Student: The target is a DUF5004 domain-containing protein: MLLSCEDDISIPDGALQEQIVDLQGSWKVQQVILNGQDVTPLFDFGDIKLTLQMDQGPSDFQIETGDAPFPILTSGTWKYDDPVYPQSISFLSAQNERSVLLAEAPISGNTTFKISFSLGCEDNTYTYIFEKE

The starting nanobody, numbered sequentially rather than by an antibody scheme, is: QVQLVETGGGSVQAGDSLTLSCAASERISSNYEYGWYRQVPGKEREPVAALLLFGFLTNYADSVEGRFTISRDNAKNTMYLRMSSLKPEDTAVYYCAAISMAFFGGDDDYWGQGTQVTVSS

Tutor: Every structure and binding outcome here is a computed prediction, with nothing measured in an assay.

Student: True or false: with F to Y at position 103, in CDR3, the binder is predicted to bind less well than the starting design.

Tutor: False; it is expected to bind about as well. Neither version is placed confidently on the target, so there are no contacts to compare. The starting design remains the incumbent.

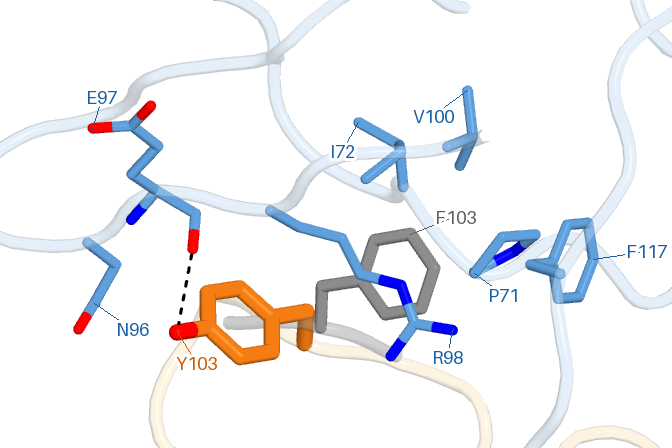
F to Y at position 103, with the old side chain gray, the new one orange and target residues, including P71, I72 and R98, blue. Here and below, any dashes link polar atoms that lie close in one sampled model; the text goes by what most predictions agree on, which may be fewer bonds.

Student: For binding, is F to T at position 56, in CDR2, an upgrade or a downgrade?

Tutor: A predicted upgrade, and this candidate becomes the incumbent. The binder now has a well-defined pose, with T56 against the target's F43. Perhaps phenylalanine is too bulky or too greasy here.

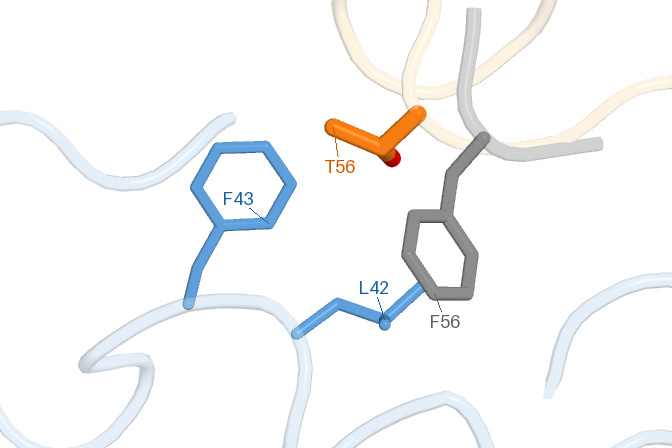
F to T at position 56, with target residues L42 and F43.

Student: Would ordering M to L at position 101, in CDR3, give me a better binder?

Tutor: No, a worse one by prediction. The incumbent's M101 nestles among target P69, F70, P71, F117, L119 and Y126, whereas leucine leaves the pose uncertain. This hydrophobic pocket probably needs methionine's flexible, unbranched reach.

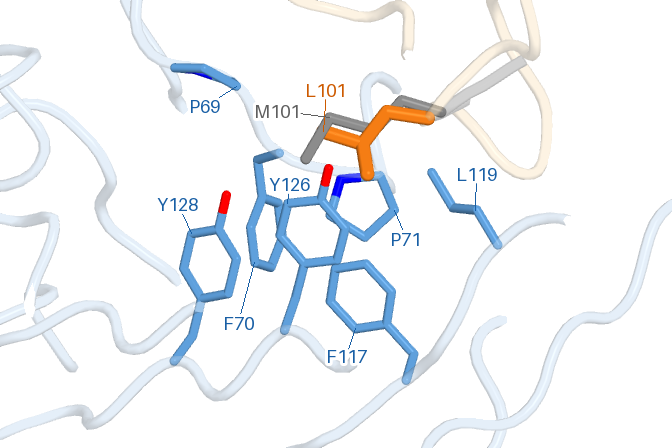
M to L at position 101, with target residues including P69, F70 and F117.

Student: Suppose someone swaps E to S at position 33, in CDR1. Is that an upgrade?

Tutor: No, a modelled downgrade. The binder's E33 lies against target L119, N124 and Y126, hydrogen-bonding to the latter two. With serine, no reliable pose emerges; it is probably too short to reach those partners.

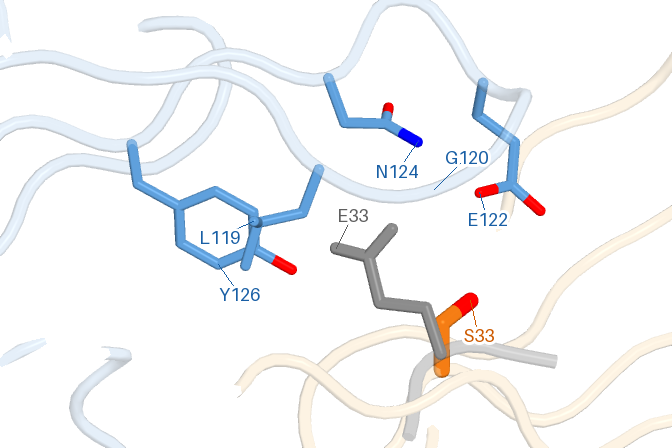
E to S at position 33, with target residues including L119, N124 and Y126.

Student: Explain briefly how L to V at position 57, in CDR2, plus M to I at position 101 changes binding.

Tutor: The pair erodes predicted binding. In the incumbent, L57 rests on L34 in a target strand and M101 fills its pocket; this candidate cannot be placed with confidence. Both new side chains are shorter and branch near the backbone, so either could be responsible.

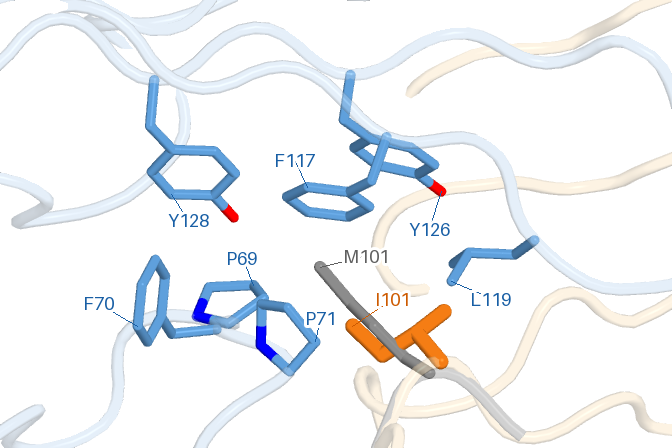
M to I at position 101, with target residues including P69, F117 and Y126.

Student: True or false: with S to G at position 30, in CDR1, and T to H at position 56, the binder no longer binds as well as the incumbent.

Tutor: False; it is predicted to bind better, and both substitutions carry forward. Position 30 has no lasting target contact either way, while position 56 shifts from target F43 to the helical L42. Elsewhere, binder Y37 meets target C121, binder L53 meets target P69, and binder N59 hydrogen-bonds to target D123. The binder may be seated better overall, though neither substitution can be credited alone.

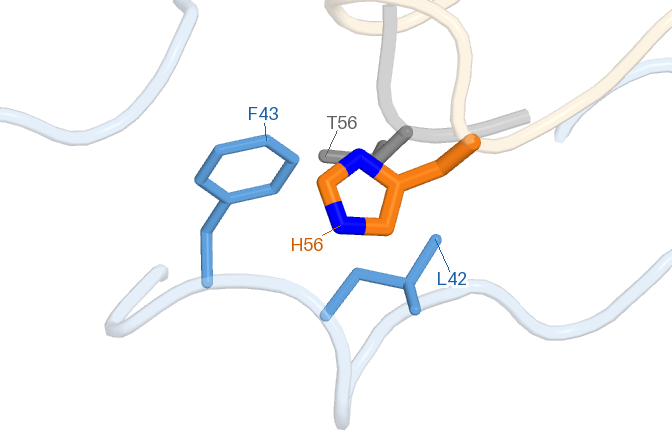
T to H at position 56, with target residues L42 and F43.

Student: Is a CDR2 candidate with A to M at position 50, L to Q at position 52 and F to L at position 54 an upgrade or a downgrade?

Tutor: A computed upgrade, making it the incumbent. Q52 keeps leucine's contact with target L34, and its amide turns simple packing against target N124 into a hydrogen bond. L54 still leans on target F43, and M50 loses alanine's faint touch on target N124.

Binder N31 gains a hydrogen bond to the backbone of target F70, and binder I99 and A102 reach target L119 and L73, respectively. Binder E33 stops packing against target N124, and binder Y37 leaves target G120 and C121. Glutamine's polar match plausibly helps, but its share is not isolated.

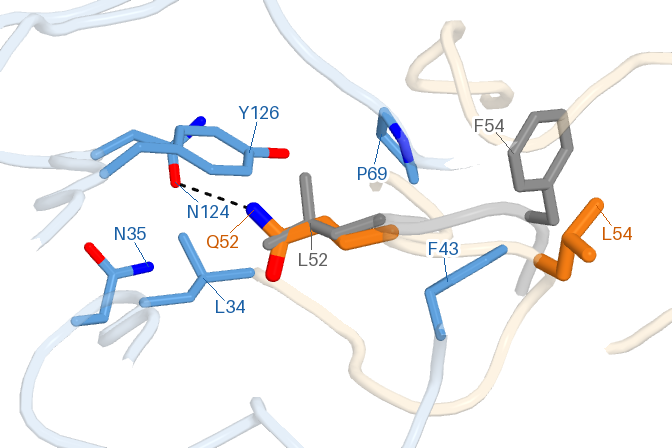
L to Q at position 52 and F to L at position 54, with target residues including L34, F43 and N124.

Student: Would ordering S to D at position 100, in CDR3, give me a better binder than I have now?

Tutor: No, it is expected to be worse. Either residue only grazes target L119, but the neighbors change: binder I99 loses L119, while binder M101 gains it and loses target F70 and P71. The added charge may unsettle the loop that positions the methionine.

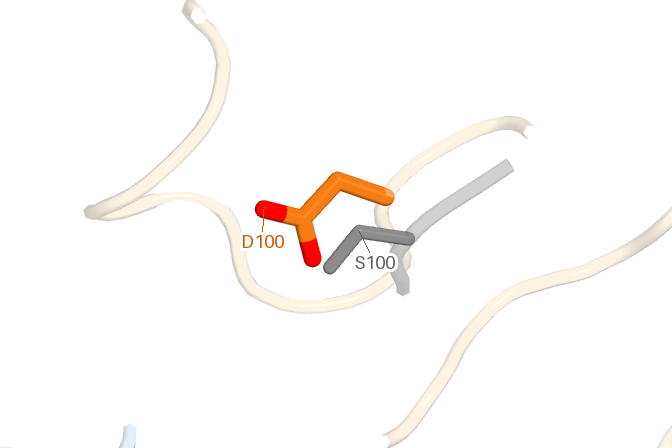
S to D at position 100, with no target residue close enough to draw.

Student: Suppose someone swaps F to K at position 103. Is that an upgrade for binding?

Tutor: Yes, a predicted upgrade, and the new incumbent. F103 contacts target P71, I72, R98, V100 and F117, with a backbone-to-backbone hydrogen bond to P71, whereas K103 merely brushes P71. However, binder M101 gains a backbone hydrogen bond to target R98, and binder A102 and F104 meet target P71 and F61, respectively. Giving up the ring may let the rest of CDR3 settle more favorably.

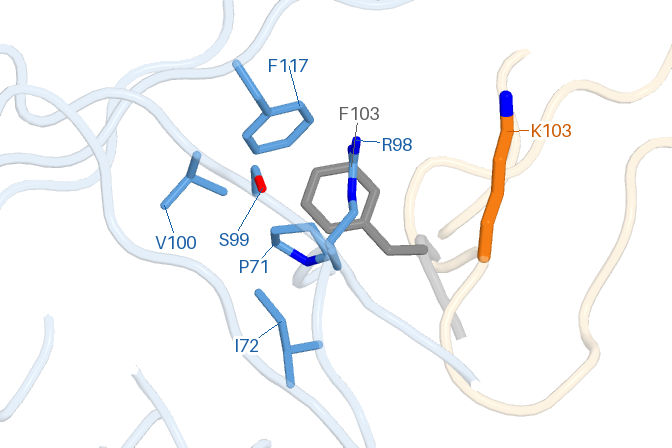
F to K at position 103, with target residues including P71, I72 and R98.

Student: Explain briefly how G to D at position 30 with D to P at position 107, in CDR3, changes binding.

Tutor: It sharply erodes modelled binding. The binder's G30 and D107 lightly touch target P69 and L73, respectively; neither replacement holds a contact. Binder N31 loses its hydrogen bond to target F70, and binder L53 and L57 lose target P69 and V39. New contacts from binder Y37 and K103 apparently do not compensate. Removing glycine and adding proline both restrict the backbone, so either might distort a loop.

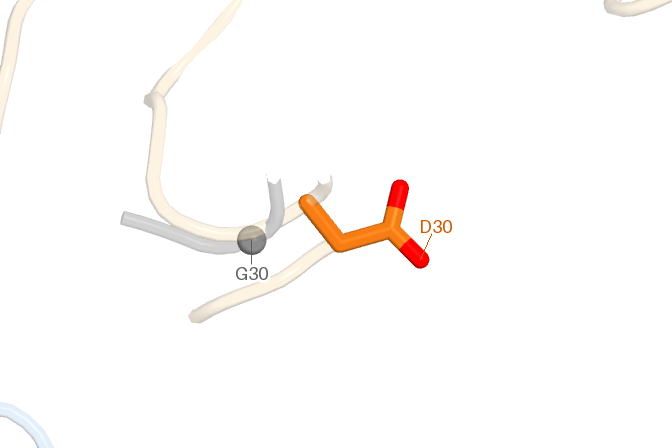
G to D at position 30, with the old binder laid onto the new pose and no target residue close enough to draw.

Student: True or false: with E to I at position 33 and L to T at position 57, binding falls short of the incumbent's.

Tutor: True, it is predicted to bind less well. I33 keeps target L119 but cannot make glutamate's hydrogen bonds to target N124 and Y126. The smaller T57 keeps target L34 but loses Q37 and V39. Binder F104 also loses target F61, F91 and L92. Gains elsewhere, including a hydrogen bond from binder Q52 to target Y126, seem insufficient, and either substitution could be costly.

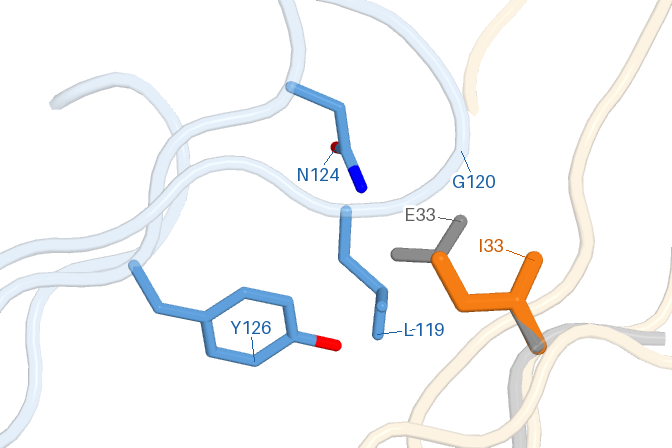
E to I at position 33, with target residues L119, G120, N124 and Y126.

Student: Is N to A at position 59, in CDR2, with G to S at position 105, in CDR3, an upgrade or a downgrade?

Tutor: A predicted downgrade. Alanine loses N59's glancing contacts with target N35 and N124, and position 105 skims target L73 instead of N96. Binder M101 picks up target L119. These small shifts do not clearly explain the result.

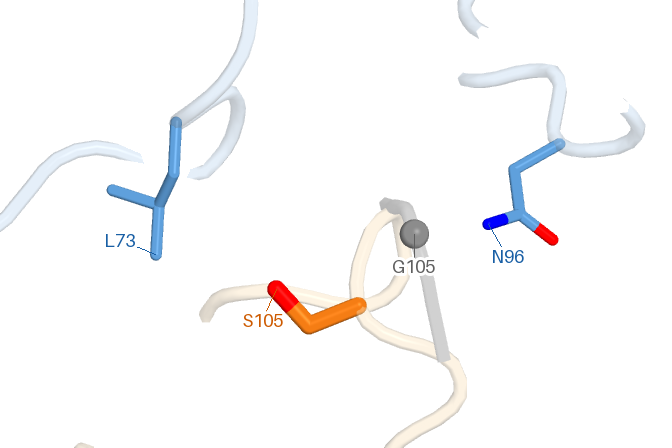
G to S at position 105, with target residues L73 and N96.

Student: Would ordering D to E at position 108, in CDR3, give me a better binder?

Tutor: No, a roughly equivalent one by prediction, so the incumbent stays. The charge is unchanged, and neither side chain consistently reaches the target.

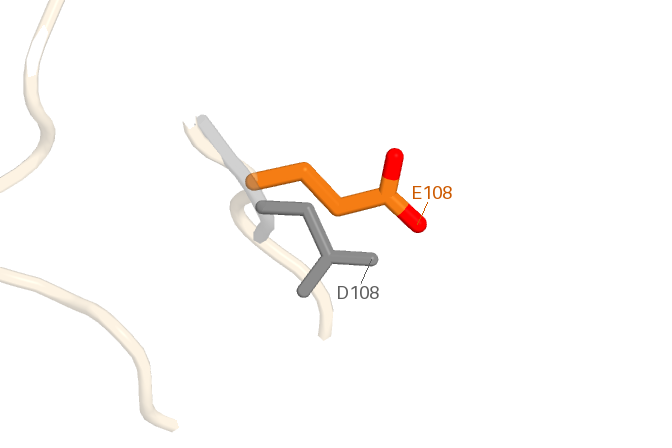
D to E at position 108, with no target residue close enough to draw.

Student: Suppose someone swaps L to I at position 53, in CDR2. Is that an upgrade?

Tutor: No, a large computed downgrade. L53 fits against target L34, V39, F43 and P69; isoleucine trades V39 and P69 for L42 and Y126. Binder H56 and M101 gain some packing, but binder L57 loses target V39, and M101 loses its backbone hydrogen bond to target R98. Moving the branch point seems enough to shift how the binder sits.

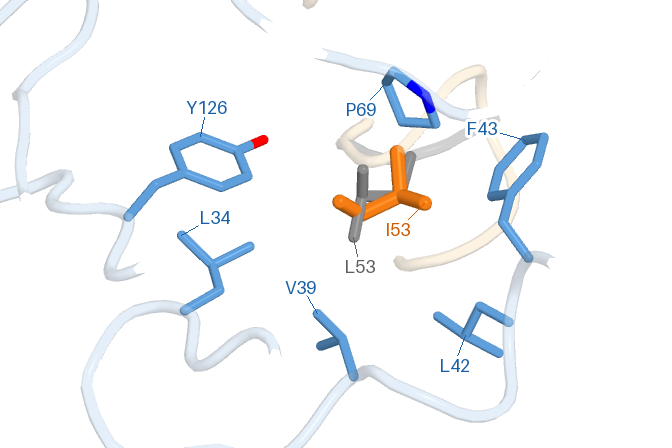
L to I at position 53, with target residues including L34, V39, F43 and P69.

Student: Explain briefly how I to L at position 28, in CDR1, with F to Y at position 104, in CDR3, changes binding.

Tutor: It boosts predicted binding, and both substitutions are kept. Position 28 makes no stable target contact before or after. F104 lies across a broad target patch including F61, I72, F91 and L92, whereas Y104 only grazes target N96 and E97. Binder N31 also loses target P69. The contacts do not explain the gain, and the two effects cannot be separated.

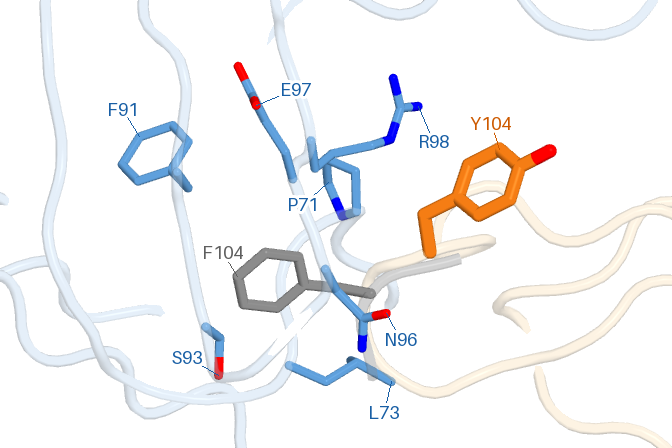
F to Y at position 104, with target residues including F91, N96 and E97.

Student: Which design is best overall?

Tutor: That candidate, which has a confident interface and is predicted to bind far better than the start: QVQLVETGGGSVQAGDSLTLSCAASERLSGNYEYGWYRQVPGKEREPVAMLQLLGHLTNYADSVEGRFTISRDNAKNTMYLRMSSLKPEDTAVYYCAAISMAKYGGDDDYWGQGTQVTVSS

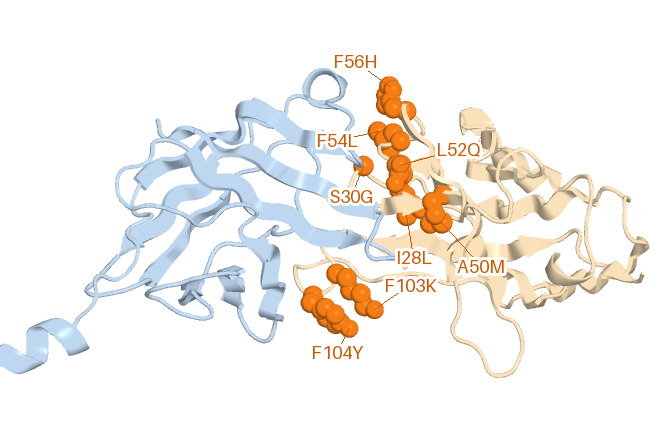
The whole final complex, with the target pale blue, the binder pale orange and side chains that differ from the start as orange spheres.

Student: What does this target want from a binder?

Tutor: The predictions favor precisely shaped hydrophobic side chains. Methionine at binder position 101 fits among target P69, F70, P71, F117 and Y126, flanked by binder I99 and A102. Leucines at 53, 54 and 57 cover the target's L34, V39 and F43 patch, with binder H56 on target L42. They also favor polar partners: binder E33 for target N124 and Y126, binder Q52 for N124, and binder N31 for the backbone of target F70. Lysine is preferred to phenylalanine at 103, and tyrosine at 104 is favored together with leucine at 28, so more contact is not always better.

They disfavor leucine at 101, serine at 33, aspartate at 100, and especially isoleucine at 53 or aspartate at 30 paired with proline at 107. At the hydrophobic anchors, even a conservative substitution can cost predicted binding.